Designing a minibinder for Entamoeba peptidyl-tRNA hydrolase

The target is peptidyl-tRNA hydrolase from Entamoeba: MEYKMVLCVRNDIPMSIGKKCSQCAHAAIGCFQKAMEISPECIIEWENQGAKKVVVKIEDVKEFEVMKQTYEELGILYYEVVDAGRTEINPGTITVLGVGPGPTVLIDVVTGDKHLL

The starting design is a 79-residue minibinder: NEEREEELRRLRKELREAMQRLFEKLQKKEPISEEEIRVLQRLVEKMKKHSPDPTSKKTVKILKKAIKKLKELLKEEQQ

Every structure here is computed, and every verdict on binding comes from prediction rather than measurement.

What happens when the binder's arginine 12 goes to glutamine, leucine 15 to tyrosine and leucine 70 to glutamine? The variant scores far below the starting design, which remains the reference. Originally, Arg12 in helix 1 forms a salt bridge with the target's Glu73, which Leu15 grazes, while Leu70 in helix 3 rests on the target's Leu106. The variant cannot be placed reliably. Losing a charge pair and a nonpolar contact may explain this, but no single change can be blamed.

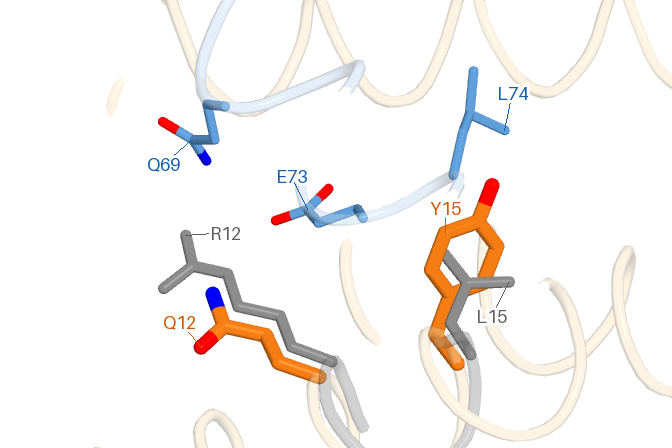
Arginine 12 to glutamine and leucine 15 to tyrosine, overlaid on the earlier pose, with old side chains gray, new ones orange and the target's Gln69, Glu73 and Leu74 blue. Each close-up shows one of several predicted models, with close polar atoms joined by dashes; the text goes by what most predictions agree on, which may be fewer bonds.

How about arginine 16 to lysine in helix 1, with lysine 69 to glutamate in helix 3? The pair is predicted to be strongly deleterious. In the reference, Arg16 lies against the target's Glu72 and Glu73, and Lys69 against its Val109. Again no dependable pose emerges. Added negative charge may suit this acidic surface poorly.

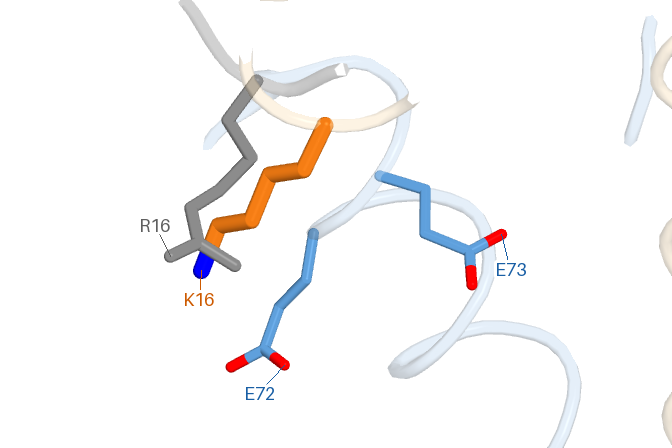
Arginine 16 to lysine, beside the target's Glu72 and Glu73.

Does lysine 29 to glycine, in a binder loop, matter? It is predicted to be neutral and is not kept. Neither residue makes lasting contact with the target.

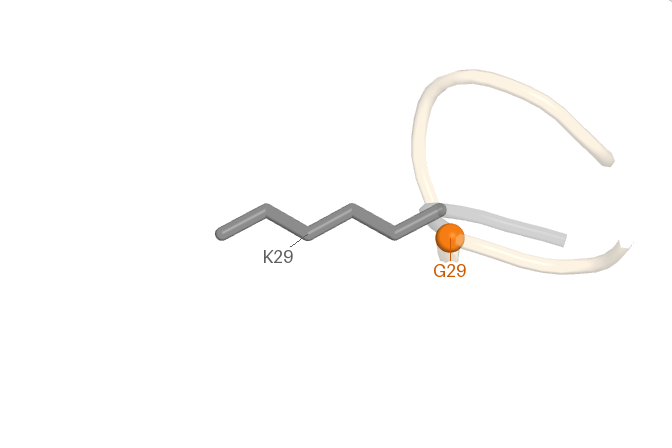
Lysine 29 to glycine, with no target residue close enough to draw.

What does isoleucine 62 to leucine do in helix 3? It is computed to be highly favorable and gives a new reference. Ile62 touches the target's Thr70, Val109 and Val110, whereas Leu62 keeps only Thr70 and Val109. The binder's Arg16 also gains a salt bridge to the target's Glu73. Leucine branches farther from the backbone and suits helices better, so it may let the binder settle more comfortably.

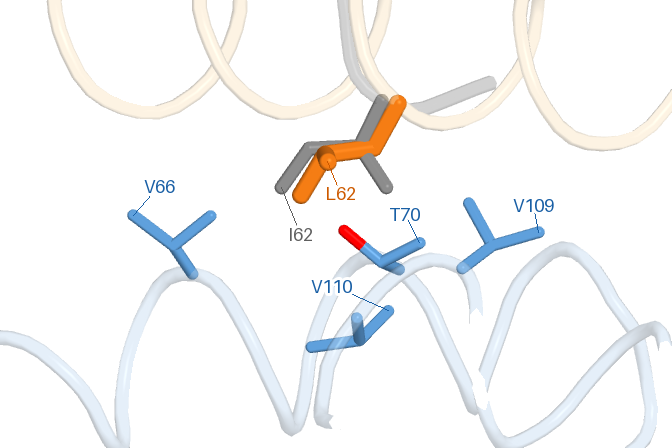
Isoleucine 62 to leucine, among the target's Val66, Thr70, Val109 and Val110.

And glutamine 27 to isoleucine, in helix 1? The score is about level, so the reference stands. Gln27 skims the target's Tyr3, Glu41 and Cys42, while Ile27 sits more firmly against the latter two, apparently to little effect.

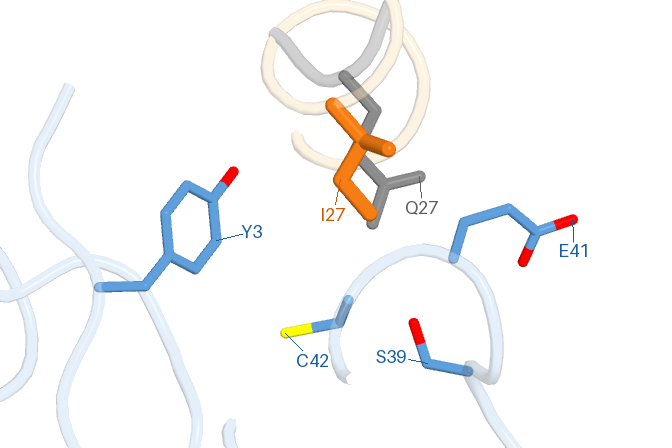
Glutamine 27 to isoleucine, near the target's Tyr3, Glu41 and Cys42.

What follows from phenylalanine 23 to lysine in helix 1, plus alanine 66 to leucine in helix 3? Together they score far below the reference. Phe23 covers the target's Leu74, Gly75, Ile76 and Leu106, of which Lys23 retains only Leu106. Leu66 stays on the target's Val109 but trades Leu74 for Leu106. The binder shifts, and its Arg16 loses the salt bridge. A charge on a nonpolar patch, crowding at position 66, or both could be responsible.

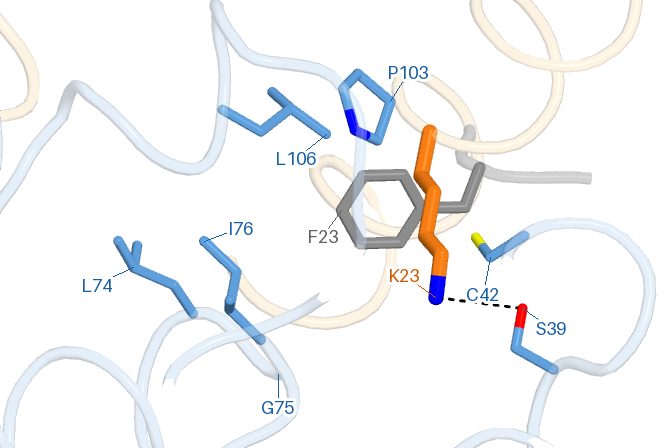
Phenylalanine 23 to lysine, facing the target's Leu74, Gly75, Ile76 and Leu106.

How does the binder take leucine 15 to arginine, leucine 26 to asparagine and serine 56 to leucine? The set is computed to be very unfavorable, even though Arg15 gains a salt bridge and a backbone hydrogen bond with the target's Glu73. Farther along helix 1, Asn26 nearly loses the contact Leu26 has with the target's Met1, and Phe23 slips off the target's Leu74 and Ile76. Position 56, in helix 3, only brushes the target's Gln69 either way. The lost nonpolar packing may outweigh the new polar bonds.

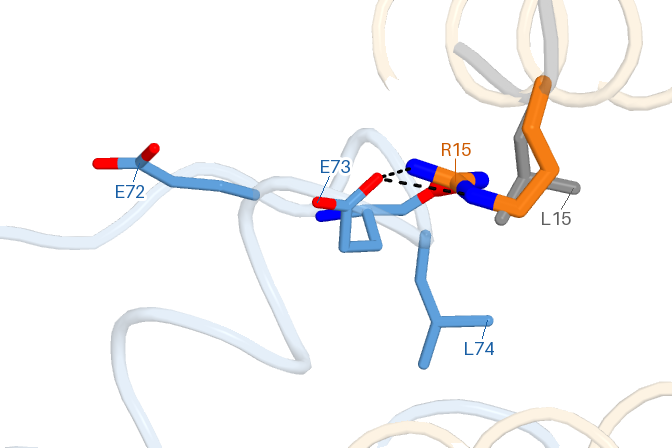
Leucine 15 to arginine, beside the target's Glu72, Glu73 and Leu74.

What about leucine 15 to glutamate, threonine 55 to valine and leucine 63 to valine? This combination is predicted to be severely deleterious, and its pose is too uncertain to read. In the reference, helix 3 sets Thr55 on the target's Val66 and Leu63 on its Glu73 and Leu74. The shorter Val63 might leave a gap, and Glu15 might repel the nearby Glu73.

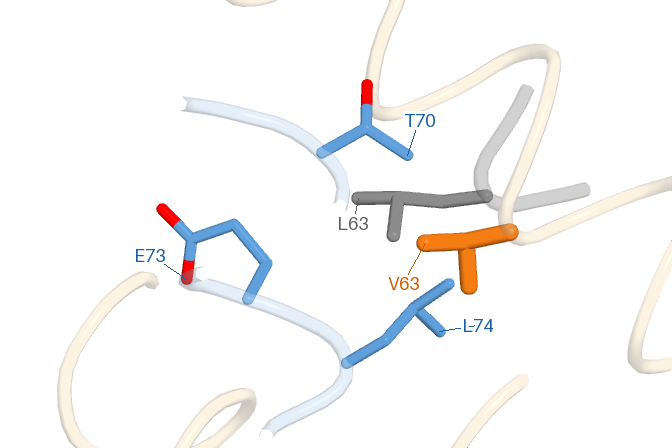
Leucine 63 to valine, overlaid on the earlier pose near the target's Thr70, Glu73 and Leu74.

Where do leucine 26 to methionine and threonine 59 to valine lead? They score above the reference, and both are carried forward. Met26 preserves the contact with the target's Met1. In helix 3, Val59 keeps threonine's contacts with the target's Gln69 and Thr70 and adds Val66, which the binder's Thr55 releases. Replacing a hydroxyl with a methyl group plausibly suits this partly nonpolar site, though Met26 may contribute too.

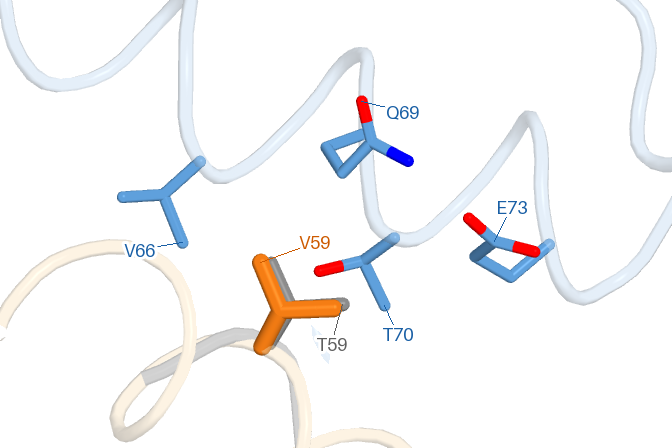
Threonine 59 to valine, by the target's Val66, Gln69 and Thr70.

Does arginine 12 to tyrosine make a difference? It is predicted to be neutral, and arginine stays. Tyr12 still leans on the target's Glu73 but exchanges the salt bridge for a hydrogen bond to the target's Gln69. That salt bridge therefore seems replaceable in this design.

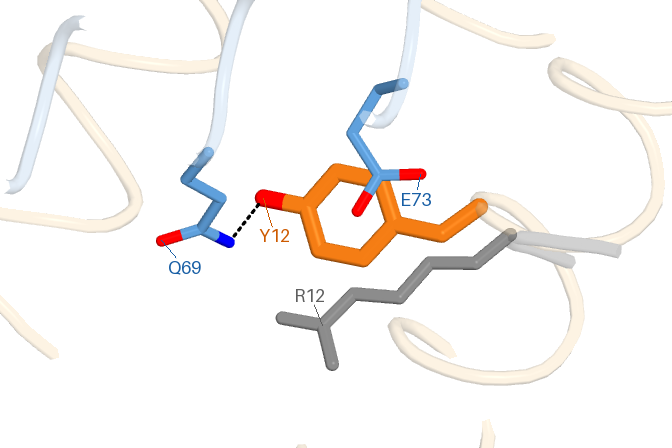
Arginine 12 to tyrosine, with the target's Gln69 and Glu73.

What of lysine 28 to arginine, late in helix 1? The variant scores much like the reference and is set aside. The charge is unchanged, and neither side chain consistently reaches the target.

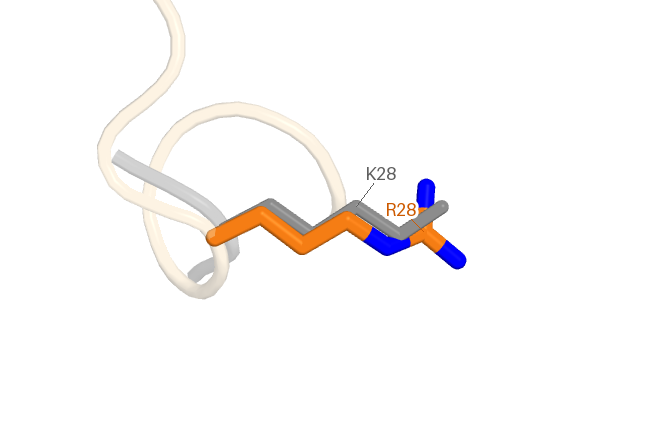
Lysine 28 to arginine, with no target residue near enough to show.

What is the effect of leucine 62 to alanine? It is computed to be unfavorable. Ala62 still meets the target's Thr70 but no longer reaches Val109. Since both isoleucine and alanine score below leucine, shape as well as size appears to matter here.

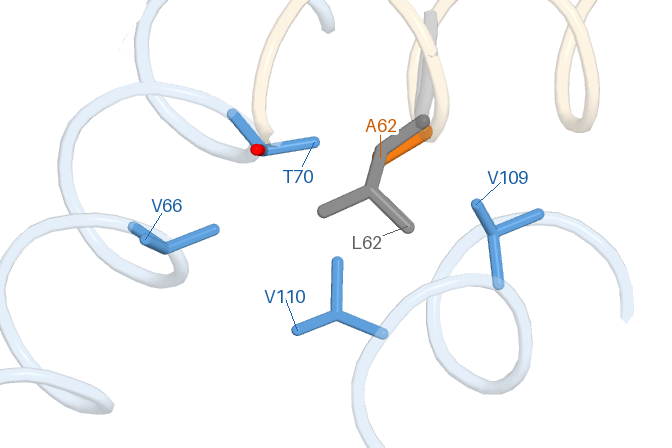
Leucine 62 to alanine, near the target's Thr70 and Val109.

How does lysine 65 to isoleucine fare in helix 3? It is predicted to be neutral, leaving the reference in place. Ile65 nestles against the target's Val109, which Lys65 only grazes, and the binder's Leu73 and Glu77 pick up the target's Met1. The contacts do not explain why this brings no gain.

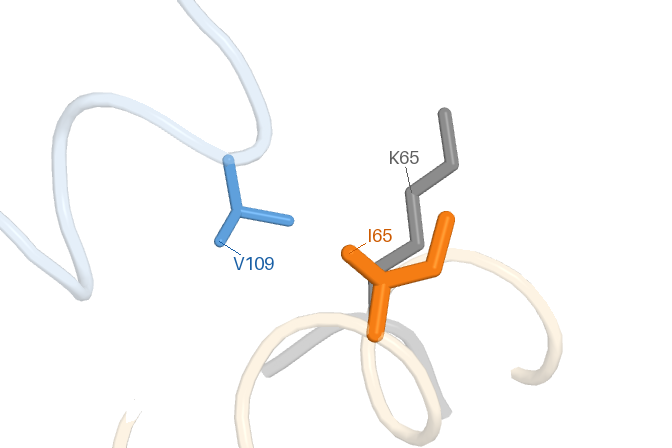
Lysine 65 to isoleucine, next to the target's Val109.

What comes of arginine 12 to lysine, leucine 15 to tryptophan and phenylalanine 23 to leucine, all in helix 1? The trio is predicted to be beneficial and becomes the reference. Lys12 touches the target's Glu73 without the former salt bridge. Trp15 lies against Glu73, as leucine does, and adds a hydrogen bond to its backbone. Leu23 keeps only the target's Gly75 from phenylalanine's broad patch. Tryptophan's wide ring and hydrogen-bond donor may offset those losses, but its effect is not isolated.

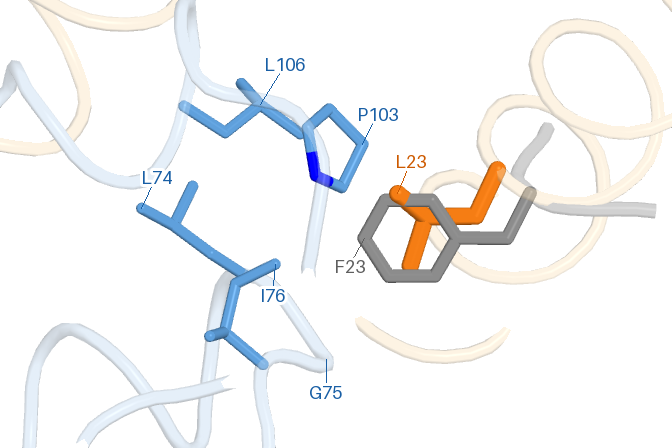
Phenylalanine 23 to leucine, opposite the target's Leu74, Gly75, Ile76 and Leu106.

What does methionine 19 to glutamine bring to the middle of helix 1? It scores below the reference. Gln19 keeps methionine's contact with the target's Leu74 and even adds a hydrogen bond to the backbone of Glu73. That bond may not repay the cost of pulling a polar amide out of water and placing it against leucine.

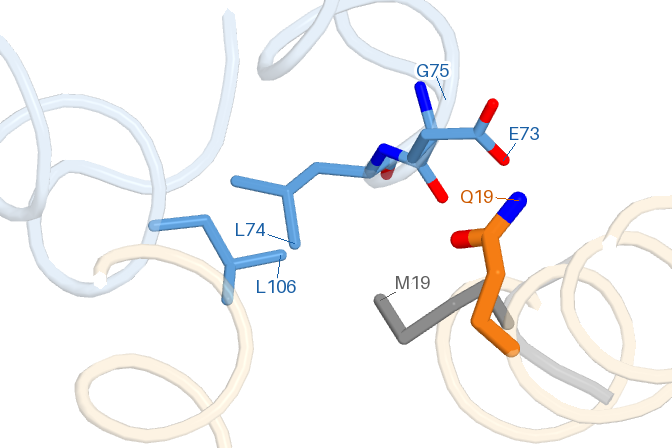
Methionine 19 to glutamine, against the target's Glu73 and Leu74.

And arginine 16 to glutamine, with valine 59 to methionine and leucine 63 to isoleucine? The set is computed to be unfavorable. Gln16 gives up the salt bridge to the target's Glu73, and Ile63 loses the target's Leu74. Met59 extends beyond the target's Gln69 to Thr70 and Glu73, but apparently cannot compensate.

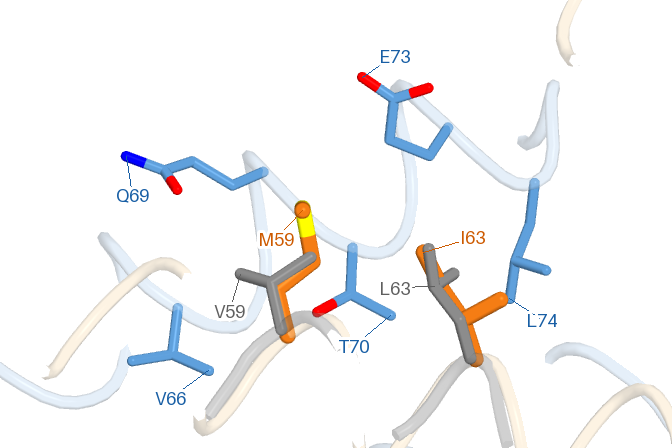
Valine 59 to methionine and leucine 63 to isoleucine, along the target's Gln69, Thr70, Glu73 and Leu74.

The best design overall carries Lys12, Trp15, Leu23, Met26, Val59 and Leu62, and scores far above the start, with a confidently predicted interface: NEEREEELRRLKKEWREAMQRLLEKMQKKEPISEEEIRVLQRLVEKMKKHSPDPTSKKVVKLLKKAIKKLKELLKEEQQ

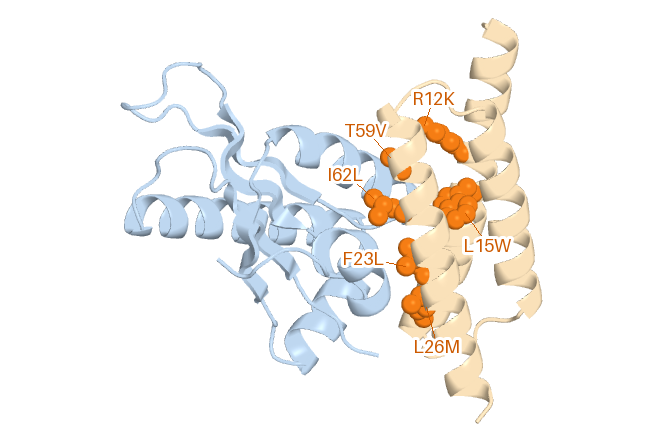
The final complex, with the target pale blue, the binder pale orange and side chains that differ from the start as orange spheres.

The predictions favor a binder that covers the target's nonpolar surface with helices 1 and 3. The clearest preferences are leucine at binder position 62, against the target's Thr70 and Val109, and methionine over glutamine at 19, against its Leu74. With evidence only from combined changes, they also favor the binder's Leu63 on Leu74, Val59 by Gln69, a small Ala66 on Val109, Leu70 on Leu106, and nonpolar side chains at 23 and 26 facing Gly75 and Met1. Around the target's Glu73, the favored arrangement is a salt bridge from the binder's Arg16 and a backbone hydrogen bond from Trp15, with more freedom at 12.

The changes tried at binder positions 27, 28, 29 and 65 make little predicted difference. The models argue against shrinking Leu62 and, more tentatively, against placing acidic side chains near the target's glutamates or polar ones on its nonpolar patches, even when a new hydrogen bond comes with them.